# Fitting an antibody to the surface of an acylphosphatase

The surface covered by this antibody Fv lies on the acylphosphatase of *Granulicatella*. It spans two helices, the loops beside them and a little of a strand, mixing aromatic and aliphatic side chains with glutamines and positively charged arginines. Every structure and binding outcome described here is computed, not measured.

Target sequence: MITRQIRVWGRVQGVGFRFFTQQLAIQLEITGTVQNKMDGSVLAVAQGEPNAVNRFIERVKASTSPYGRVDRYEECSLMDAPLFTKFEII

Starting antibody: VH: QVQLVESGGGLVQPGGSLRLSCAASGFTFSSYAMSWVRQAPGKGLEWVSAILDDGSSTYYADSVKGRFTISRDNSKNTLYLQMNSLRAEDTAVYYCARINTSDDHGNPMDVWGQGTLVTVSS VL: QSALTQPASVSGSPGQSITISCTGTSSDVGVYLVVSWYQQHPGKAPKLMIYGFSGRASGVSNRFSGSKSGNTASLTISGLQAGDEADYYCSSDDIIDRQTVFGTGTKVEIK

Predicted complex (target, then binder):
Amino acid sequence: MITRQIRVWGRVQGVGFRFFTQQLAIQLEITGTVQNKMDGSVLAVAQGEPNAVNRFIERVKASTSPYGRVDRYEECSLMDAPLFTKFEII
Amino acid sequence: QVQLVESGGGLVQPGGSLRLSCAASGFTFSSYAMSWVRQAPGKGLEWVSAILDDGSSTYYADSVKGRFTISRDNSKNTLYLQMNSLRAEDTAVYYCARINTSDDHGNPMDVWGQGTLVTVSS
Amino acid sequence: QSALTQPASVSGSPGQSITISCTGTSSDVGVYLVVSWYQQHPGKAPKLMIYGFSGRASGVSNRFSGSKSGNTASLTISGLQAGDEADYYCSSDDIIDRQTVFGTGTKVEIK
């Protein structure tokens, strides 16, 4: 089980991005969080099976919203992440 | 109040062209993505195309790529569909629809026009 | 190509509950993430009924409810009435191809 974080900038707020991201996480059996940030970015934390987390991250990079666009991103692994039991929009 | 009205349908021969318009009123047109959806007589709904609120991106069904062009003029509250190289299988009622792209549950088509008929026939 | 399969028809008696299924046929992850439902009476434009699997559009009766299990979304109409006789379509987005897909459509009949 691994935990990864990704922050995305672009057309990522006001396009349902967090909701689509949550549904993708449920489909992949990923736990974690997704939130809008004040600079217009979206921050996602994904915890689960390594292959599923990696697929989640790749889909987020390509935008989880059909009408979104990711212009840049920053990603990292989280070594000391808490245990997540569901995927929440916060 | 909130209203979409399509126009520009008619009879056209195969290989011909037609331009559809959709006039929007009762809402801030420039804040919404828009879509065209068609329905052949006696058949189901088929998504055709979509365009973002600012026109920066356009999307097309595979069946119309390269032949149809969606566009919008936010200063006139009008959505357009330019249809070129028309085929018999393009015969349908064409609906204009508003896509709700707020941070709600998905991007549903929450307002529809009544449609305009396009008939492609010799 | 992605597709959403619905039964061709579903019938029920007045007052009964019926359920319409909408099933994705693609195994690609990221397809069919969000489902909406539309009602269409003959000769009329479609009307949004359900969004986000289970949210009801403004003015839609609470007799209409949506749900999801696995890759299948469902629309349930309880207390079936003559005015519910219509075609019903599910819809979802393919985030890979950036396209919207409608289901095959279901005719609801009152018997």

Antibody residues carry the prefix H: (heavy chain) or L: (light chain) and are numbered sequentially along each chain. Target residues have no prefix.

At the start, the heavy chain surrounds Y67 and forms salt bridges with R11. The light chain lays CDR-L1 against the helix bearing F19, F20 and Q23, while CDR-L3 meets the loop around P66. Each mutant is compared with the template, meaning the best design so far.

## 1. Position H:99

Changing I to F at position H:99 leaves predicted binding about the same, and the template stays. Both side chains reach from CDR-H3 to Y67. Hydrogen bonds appear from L:R98 to the S65 backbone and from L:T100 to Y67, while the H:D54 salt bridge to R11 and the H:T101 backbone bond to V15 disappear. These shifts may cancel out.

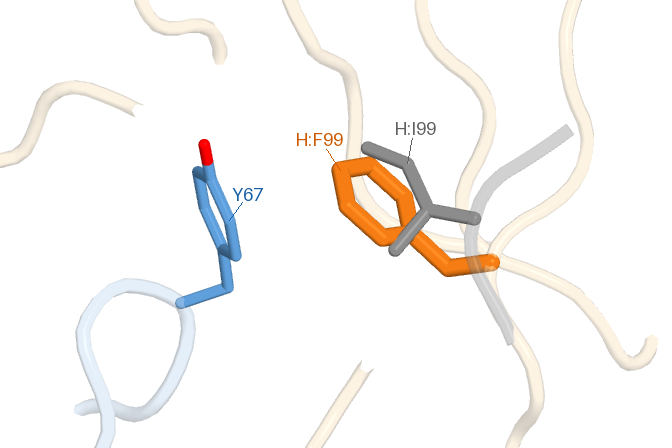
I to F at position H:99 beside Y67, with the old side chain gray, the new one orange and the target blue. Each close-up shows one of several predicted models, with close polar atoms joined by dashes; the text counts only contacts that most of the models share.

## 2. Positions L:29 and L:98

V to I at position L:29 with R to N at position L:98 gives a predicted loss. In CDR-L1, isoleucine keeps L28 but trades R55 and R59 for Q27. In CDR-L3, arginine hydrogen-bonds to the backbone of A62, P66 and G68, whereas asparagine only grazes P66. Its shorter reach is a plausible cause, though the mutations are not separated.

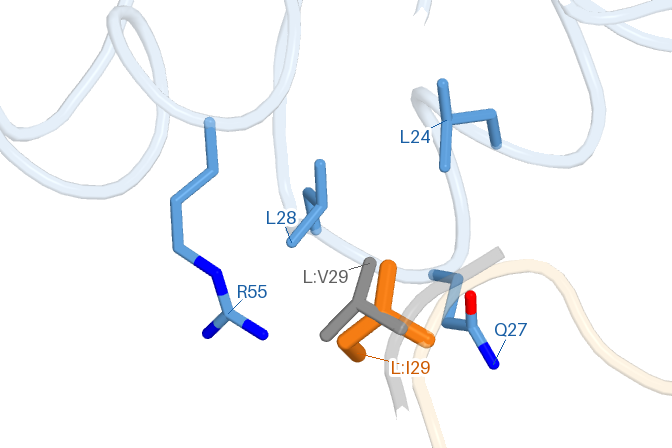
V to I at position L:29, with L24, Q27, L28 and R55.

## 3. Position H:107

N to L at position H:107 is favored by the calculation, and this mutant becomes the template. The CDR-H3 asparagine lies against F20 and Y67; leucine keeps both and adds P66. A nonpolar side chain probably suits these three rings better than an amide, which is costly to strip of water. Elsewhere, H:D103 settles against R18, and the hydrogen bonds from H:T101 to V15 and L:R98 to A62 are lost.

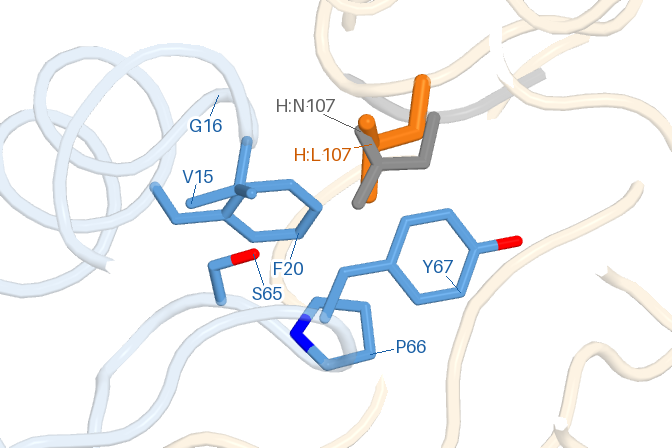
N to L at position H:107, with target residues including F20, P66 and Y67.

## 4. Positions H:56 and H:103

S to Y at position H:56 plus D to N at position H:103 makes no clear predicted difference, so neither is kept. The CDR-H2 serine brushes R11, and tyrosine finds no lasting partner. In CDR-H3, asparagine gives up aspartate's salt bridge to R18 and hydrogen bonds to F19 and N36. Neighboring H:D104 now pairs with R18, which may compensate.

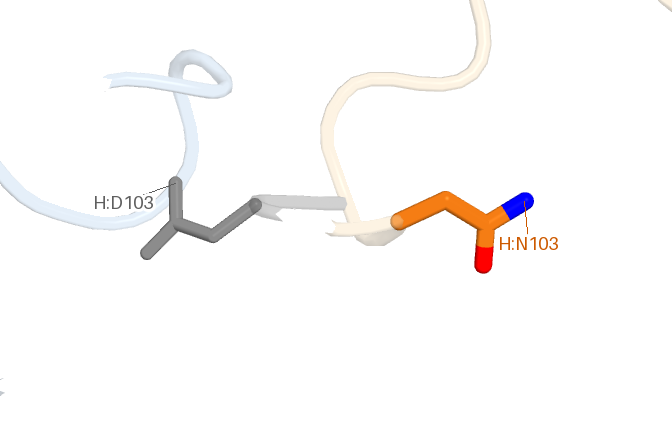
D to N at position H:103, with the old binder laid onto the new pose and no target residue near enough to draw.

## 5. Positions H:103 and L:98

D to L at position H:103 with R to E at position L:98 produces a large predicted loss. The calculation cannot place this mutant reliably, so its contacts are unknown. Chemically, leucine cannot replace the salt bridge to R18, and glutamate cannot donate arginine's hydrogen bonds to the P66 and G68 backbone. Either could contribute.

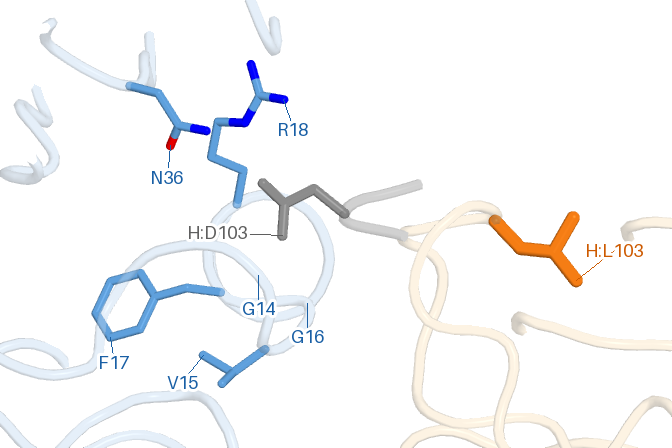
D to L at position H:103, with the mutant laid onto the template's pose near G16, R18 and N36.

## 6. Positions L:33 and L:98

Combining L to V at position L:33 with R to K at position L:98 is predicted to destabilize the complex. The CDR-L1 leucine rests on F20, Q23 and L24, none of which the shorter valine holds steadily. Lysine retains the charge and the P66 backbone bond but misses G68. Both mutations look conservative, yet each removes contacts.

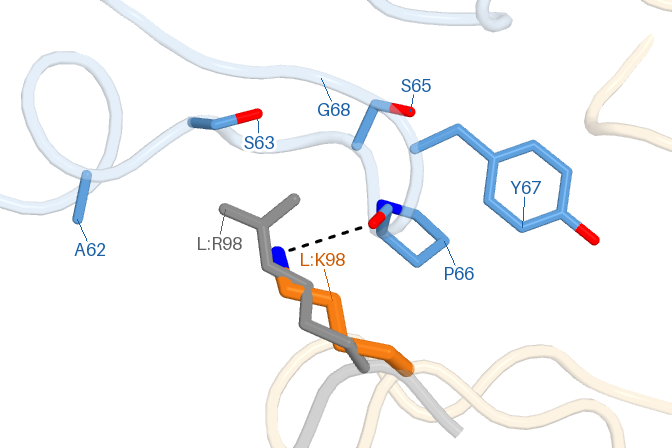
R to K at position L:98, beside the loop containing P66, Y67 and G68.

## 7. Position H:52

L to M at position H:52 is neutral in the calculation and is not adopted. Either CDR-H2 side chain lies against R11 and Y67, so flexible methionine appears to do the same job as leucine.

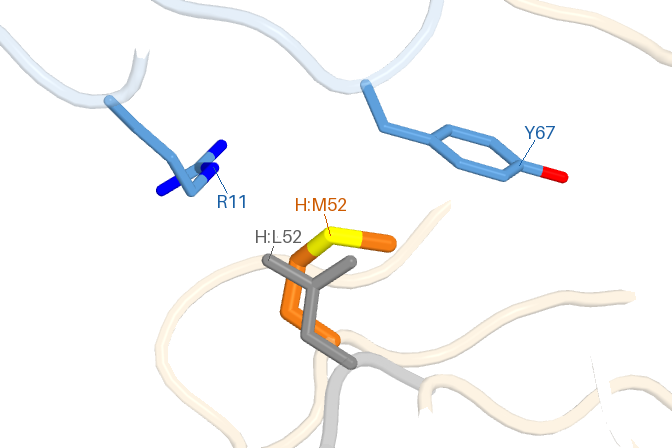
L to M at position H:52, with R11 and Y67.

## 8. Positions H:104 and H:106

D to N at position H:104 together with G to M at position H:106 is strongly disfavored by the calculation. In the template, both CDR-H3 residues skim F19, and the glycine also skims F20. The mutant has no dependable pose, and such light contacts do not explain the result. Perhaps methionine crowds the loop, or the lost charge matters.

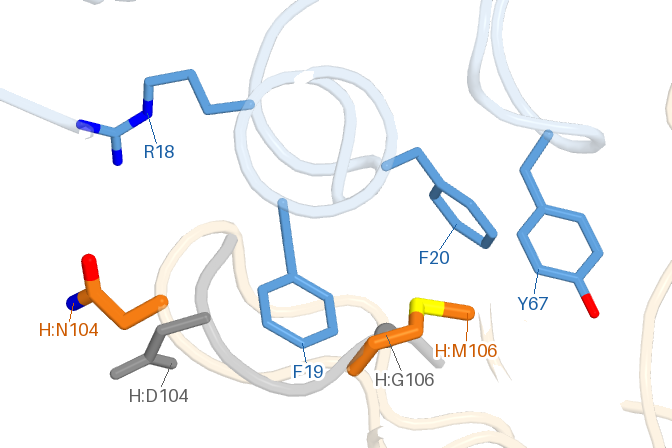
G to M at position H:106 and D to N at position H:104, with R18, F19, F20 and Y67.

## 9. Position L:29

With V to L at position L:29, predicted binding is essentially unchanged, and valine stays. It touches L28 and R55, while leucine makes no persistent contact. This bit of CDR-L1 packing therefore seems dispensable, which points toward L:98 as the source of the loss in mutant 2.

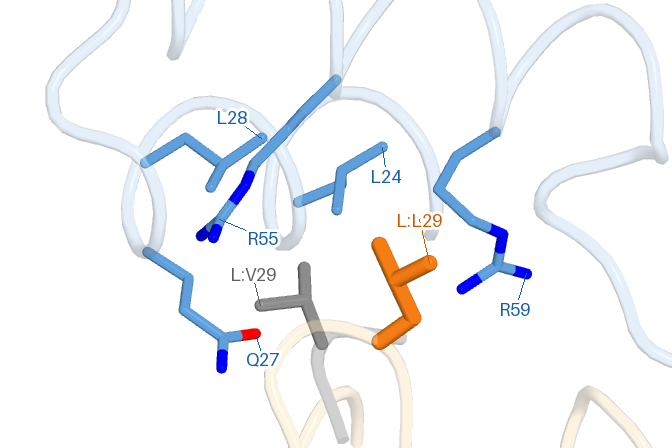
V to L at position L:29, with L24, Q27, L28, R55 and R59.

## 10. Positions H:106 and H:107

G to A at position H:106 and L to D at position H:107 bring a predicted loss. Alanine meets F19, but aspartate keeps only Y67, letting go of F20 and P66. Nearby, H:S102 and H:D103 gain hydrogen bonds to the G16 and G14 backbone, and H:D103 stops packing against R18. A charge on the nonpolar patch is the likelier problem, consistent with mutant 3.

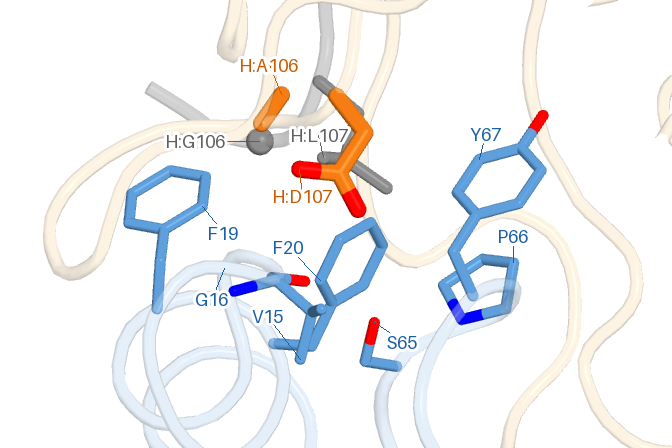
L to D at position H:107 and G to A at position H:106, near F19, F20, P66 and Y67.

## 11. Position L:93

D to E at position L:93 yields neither a predicted gain nor a loss, and the template stands. The longer CDR-L3 side chain keeps P66 and also reaches F20. An added contact need not improve a design.

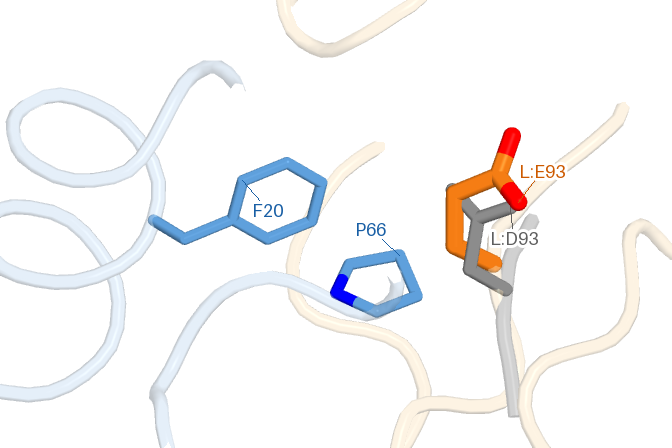
D to E at position L:93, with F20 and P66.

## 12. Position L:34

V to L at position L:34 is disfavored by the calculation. This CDR-L1 valine sits against F19 and F20; leucine touches both and adds Q23. The contacts alone do not explain the loss, although the larger side chain may fit awkwardly against the helix.

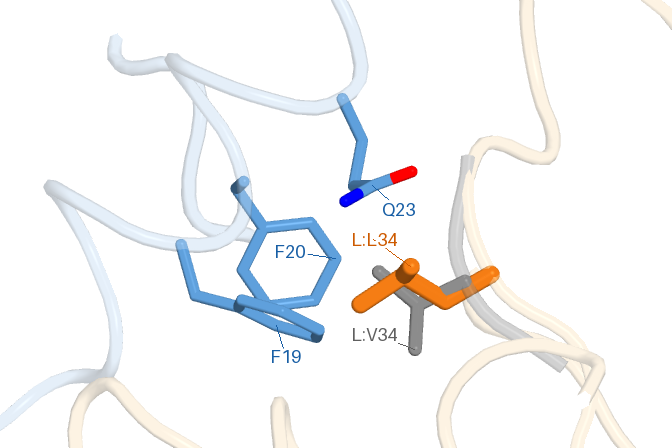
V to L at position L:34, with F19, F20 and Q23.

## 13. Positions H:103 and L:30

D to E at position H:103 with G to E at position L:30 is predicted to stabilize the complex, and both enter the template. H:E103 preserves the packing and salt bridge with R18 but drops the hydrogen bonds to F19 and N36. In CDR-L1, glycine offers only a backbone bond to Q27. Glutamate instead lies along R55, forms salt bridges with R55 and R59, and makes a backbone bond to R59. Pairing an acid with these arginines plausibly drives the gain, but neither mutation is tested alone.

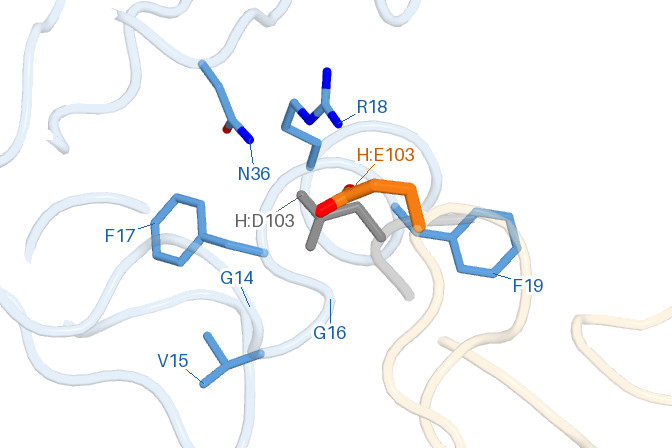
D to E at position H:103, with target residues including R18, F19 and N36.

## 14. Positions H:54 and H:59

For D to F at position H:54 plus Y to D at position H:59, the predicted loss is large. Phenylalanine forfeits the R11 salt bridge without finding a stable contact, and aspartate hardly reaches Y67, where tyrosine packs. CDR-H2 thus gives up both a charge pair and an aromatic contact, which new packing of L:E30 on L28 apparently cannot offset.

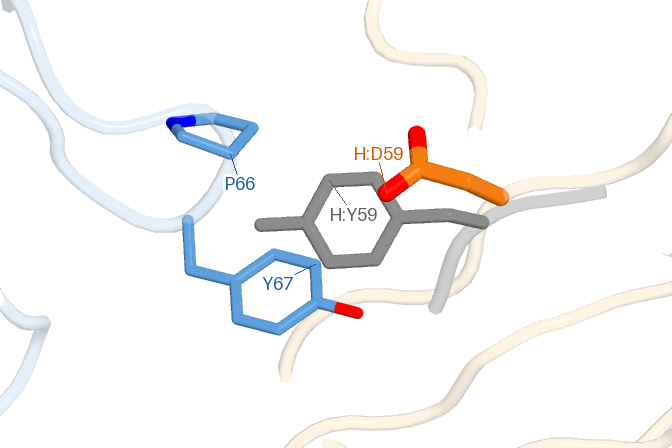
Y to D at position H:59, with P66 and Y67.

## 15. Position L:98

R to Y at position L:98 is predicted to destabilize the complex greatly. Tyrosine still leans on P66, but the hydrogen bonds to the P66 and G68 backbone vanish. Elsewhere, H:S56 gains a bond to R11, and L:E30 no longer packs against R55. This single mutation isolates the arginine's importance. Its branched guanidinium group can probably bridge backbone carbonyls in a way the other residues tried cannot.

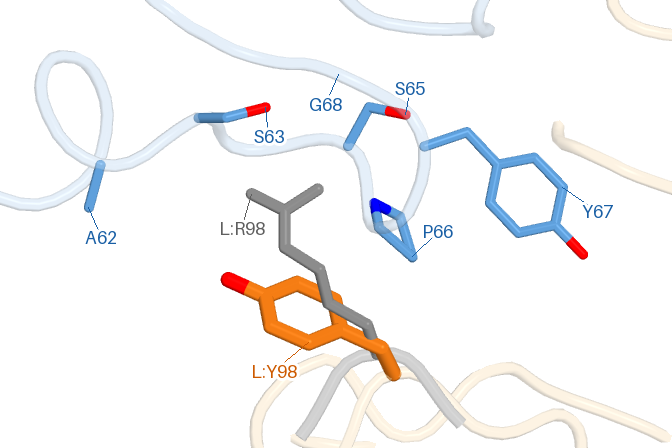
R to Y at position L:98, with target residues including A62, P66 and G68.

## 16. Positions L:53 and L:95

F to N at position L:53 with I to V at position L:95 gives a large predicted gain, making this mutant the template. In CDR-L2, asparagine hydrogen-bonds to Q23, which phenylalanine only rests against. In CDR-L3, valine contacts F20, whereas isoleucine contacts T64. Meanwhile, L:E30 picks up L28 and L:L33 leaves F20. Matching amide with amide and hydrocarbon with ring may both help, but their shares are unknown.

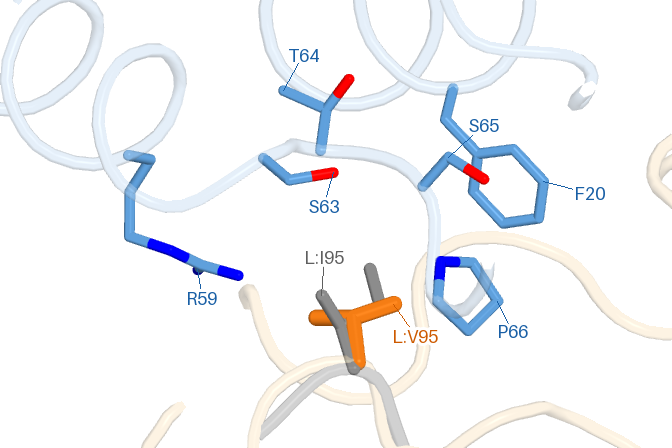
I to V at position L:95, with target residues including F20, T64 and P66.

## The resulting design

Mutant 16 is the best overall, with a large predicted gain over the start. Its new residues are H:E103, H:L107, L:E30, L:N53 and L:V95.

Final antibody: VH: QVQLVESGGGLVQPGGSLRLSCAASGFTFSSYAMSWVRQAPGKGLEWVSAILDDGSSTYYADSVKGRFTISRDNSKNTLYLQMNSLRAEDTAVYYCARINTSEDHGLPMDVWGQGTLVTVSS VL: QSALTQPASVSGSPGQSITISCTGTSSDVEVYLVVSWYQQHPGKAPKLMIYGNSGRASGVSNRFSGSKSGNTASLTISGLQAGDEADYYCSSDDVIDRQTVFGTGTKVEIK

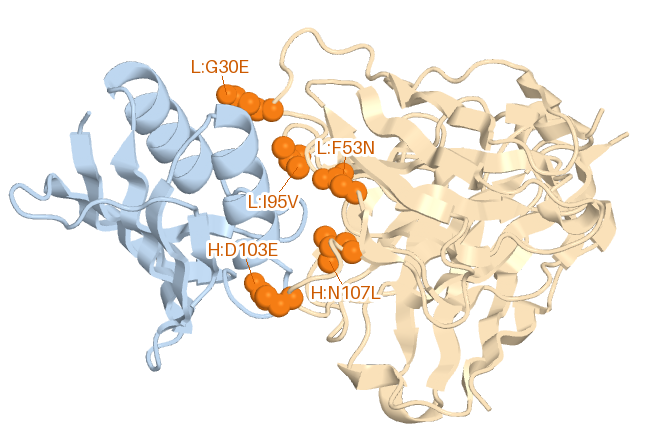
The whole final complex, with the target pale blue, the binder pale orange and side chains that differ from the start as orange spheres.

## What this target wants from a binder

The predictions favor nonpolar cover over F20, P66 and Y67. Leucine at H:107 has the clearest support, and H:L52, H:Y59, H:I99, L:V34 and L:V95 share the patch. Beside it, they favor arginine at L:98, bonded to the backbone of P66 and G68.

Around this center, the favored design matches polar partners: acids at H:103 for R18 and at L:30 for R55, and an amide at L:53 for Q23. These preferences, like that for L:V95, come from paired mutations and are less certain individually.

The calculations argue against replacing L:R98 or enlarging L:V34 to leucine. Paired mutants also suggest avoiding aspartate at H:107 or H:59, a shorter side chain at L:33, bulk at H:106, and removal of the acids at H:54 and H:104.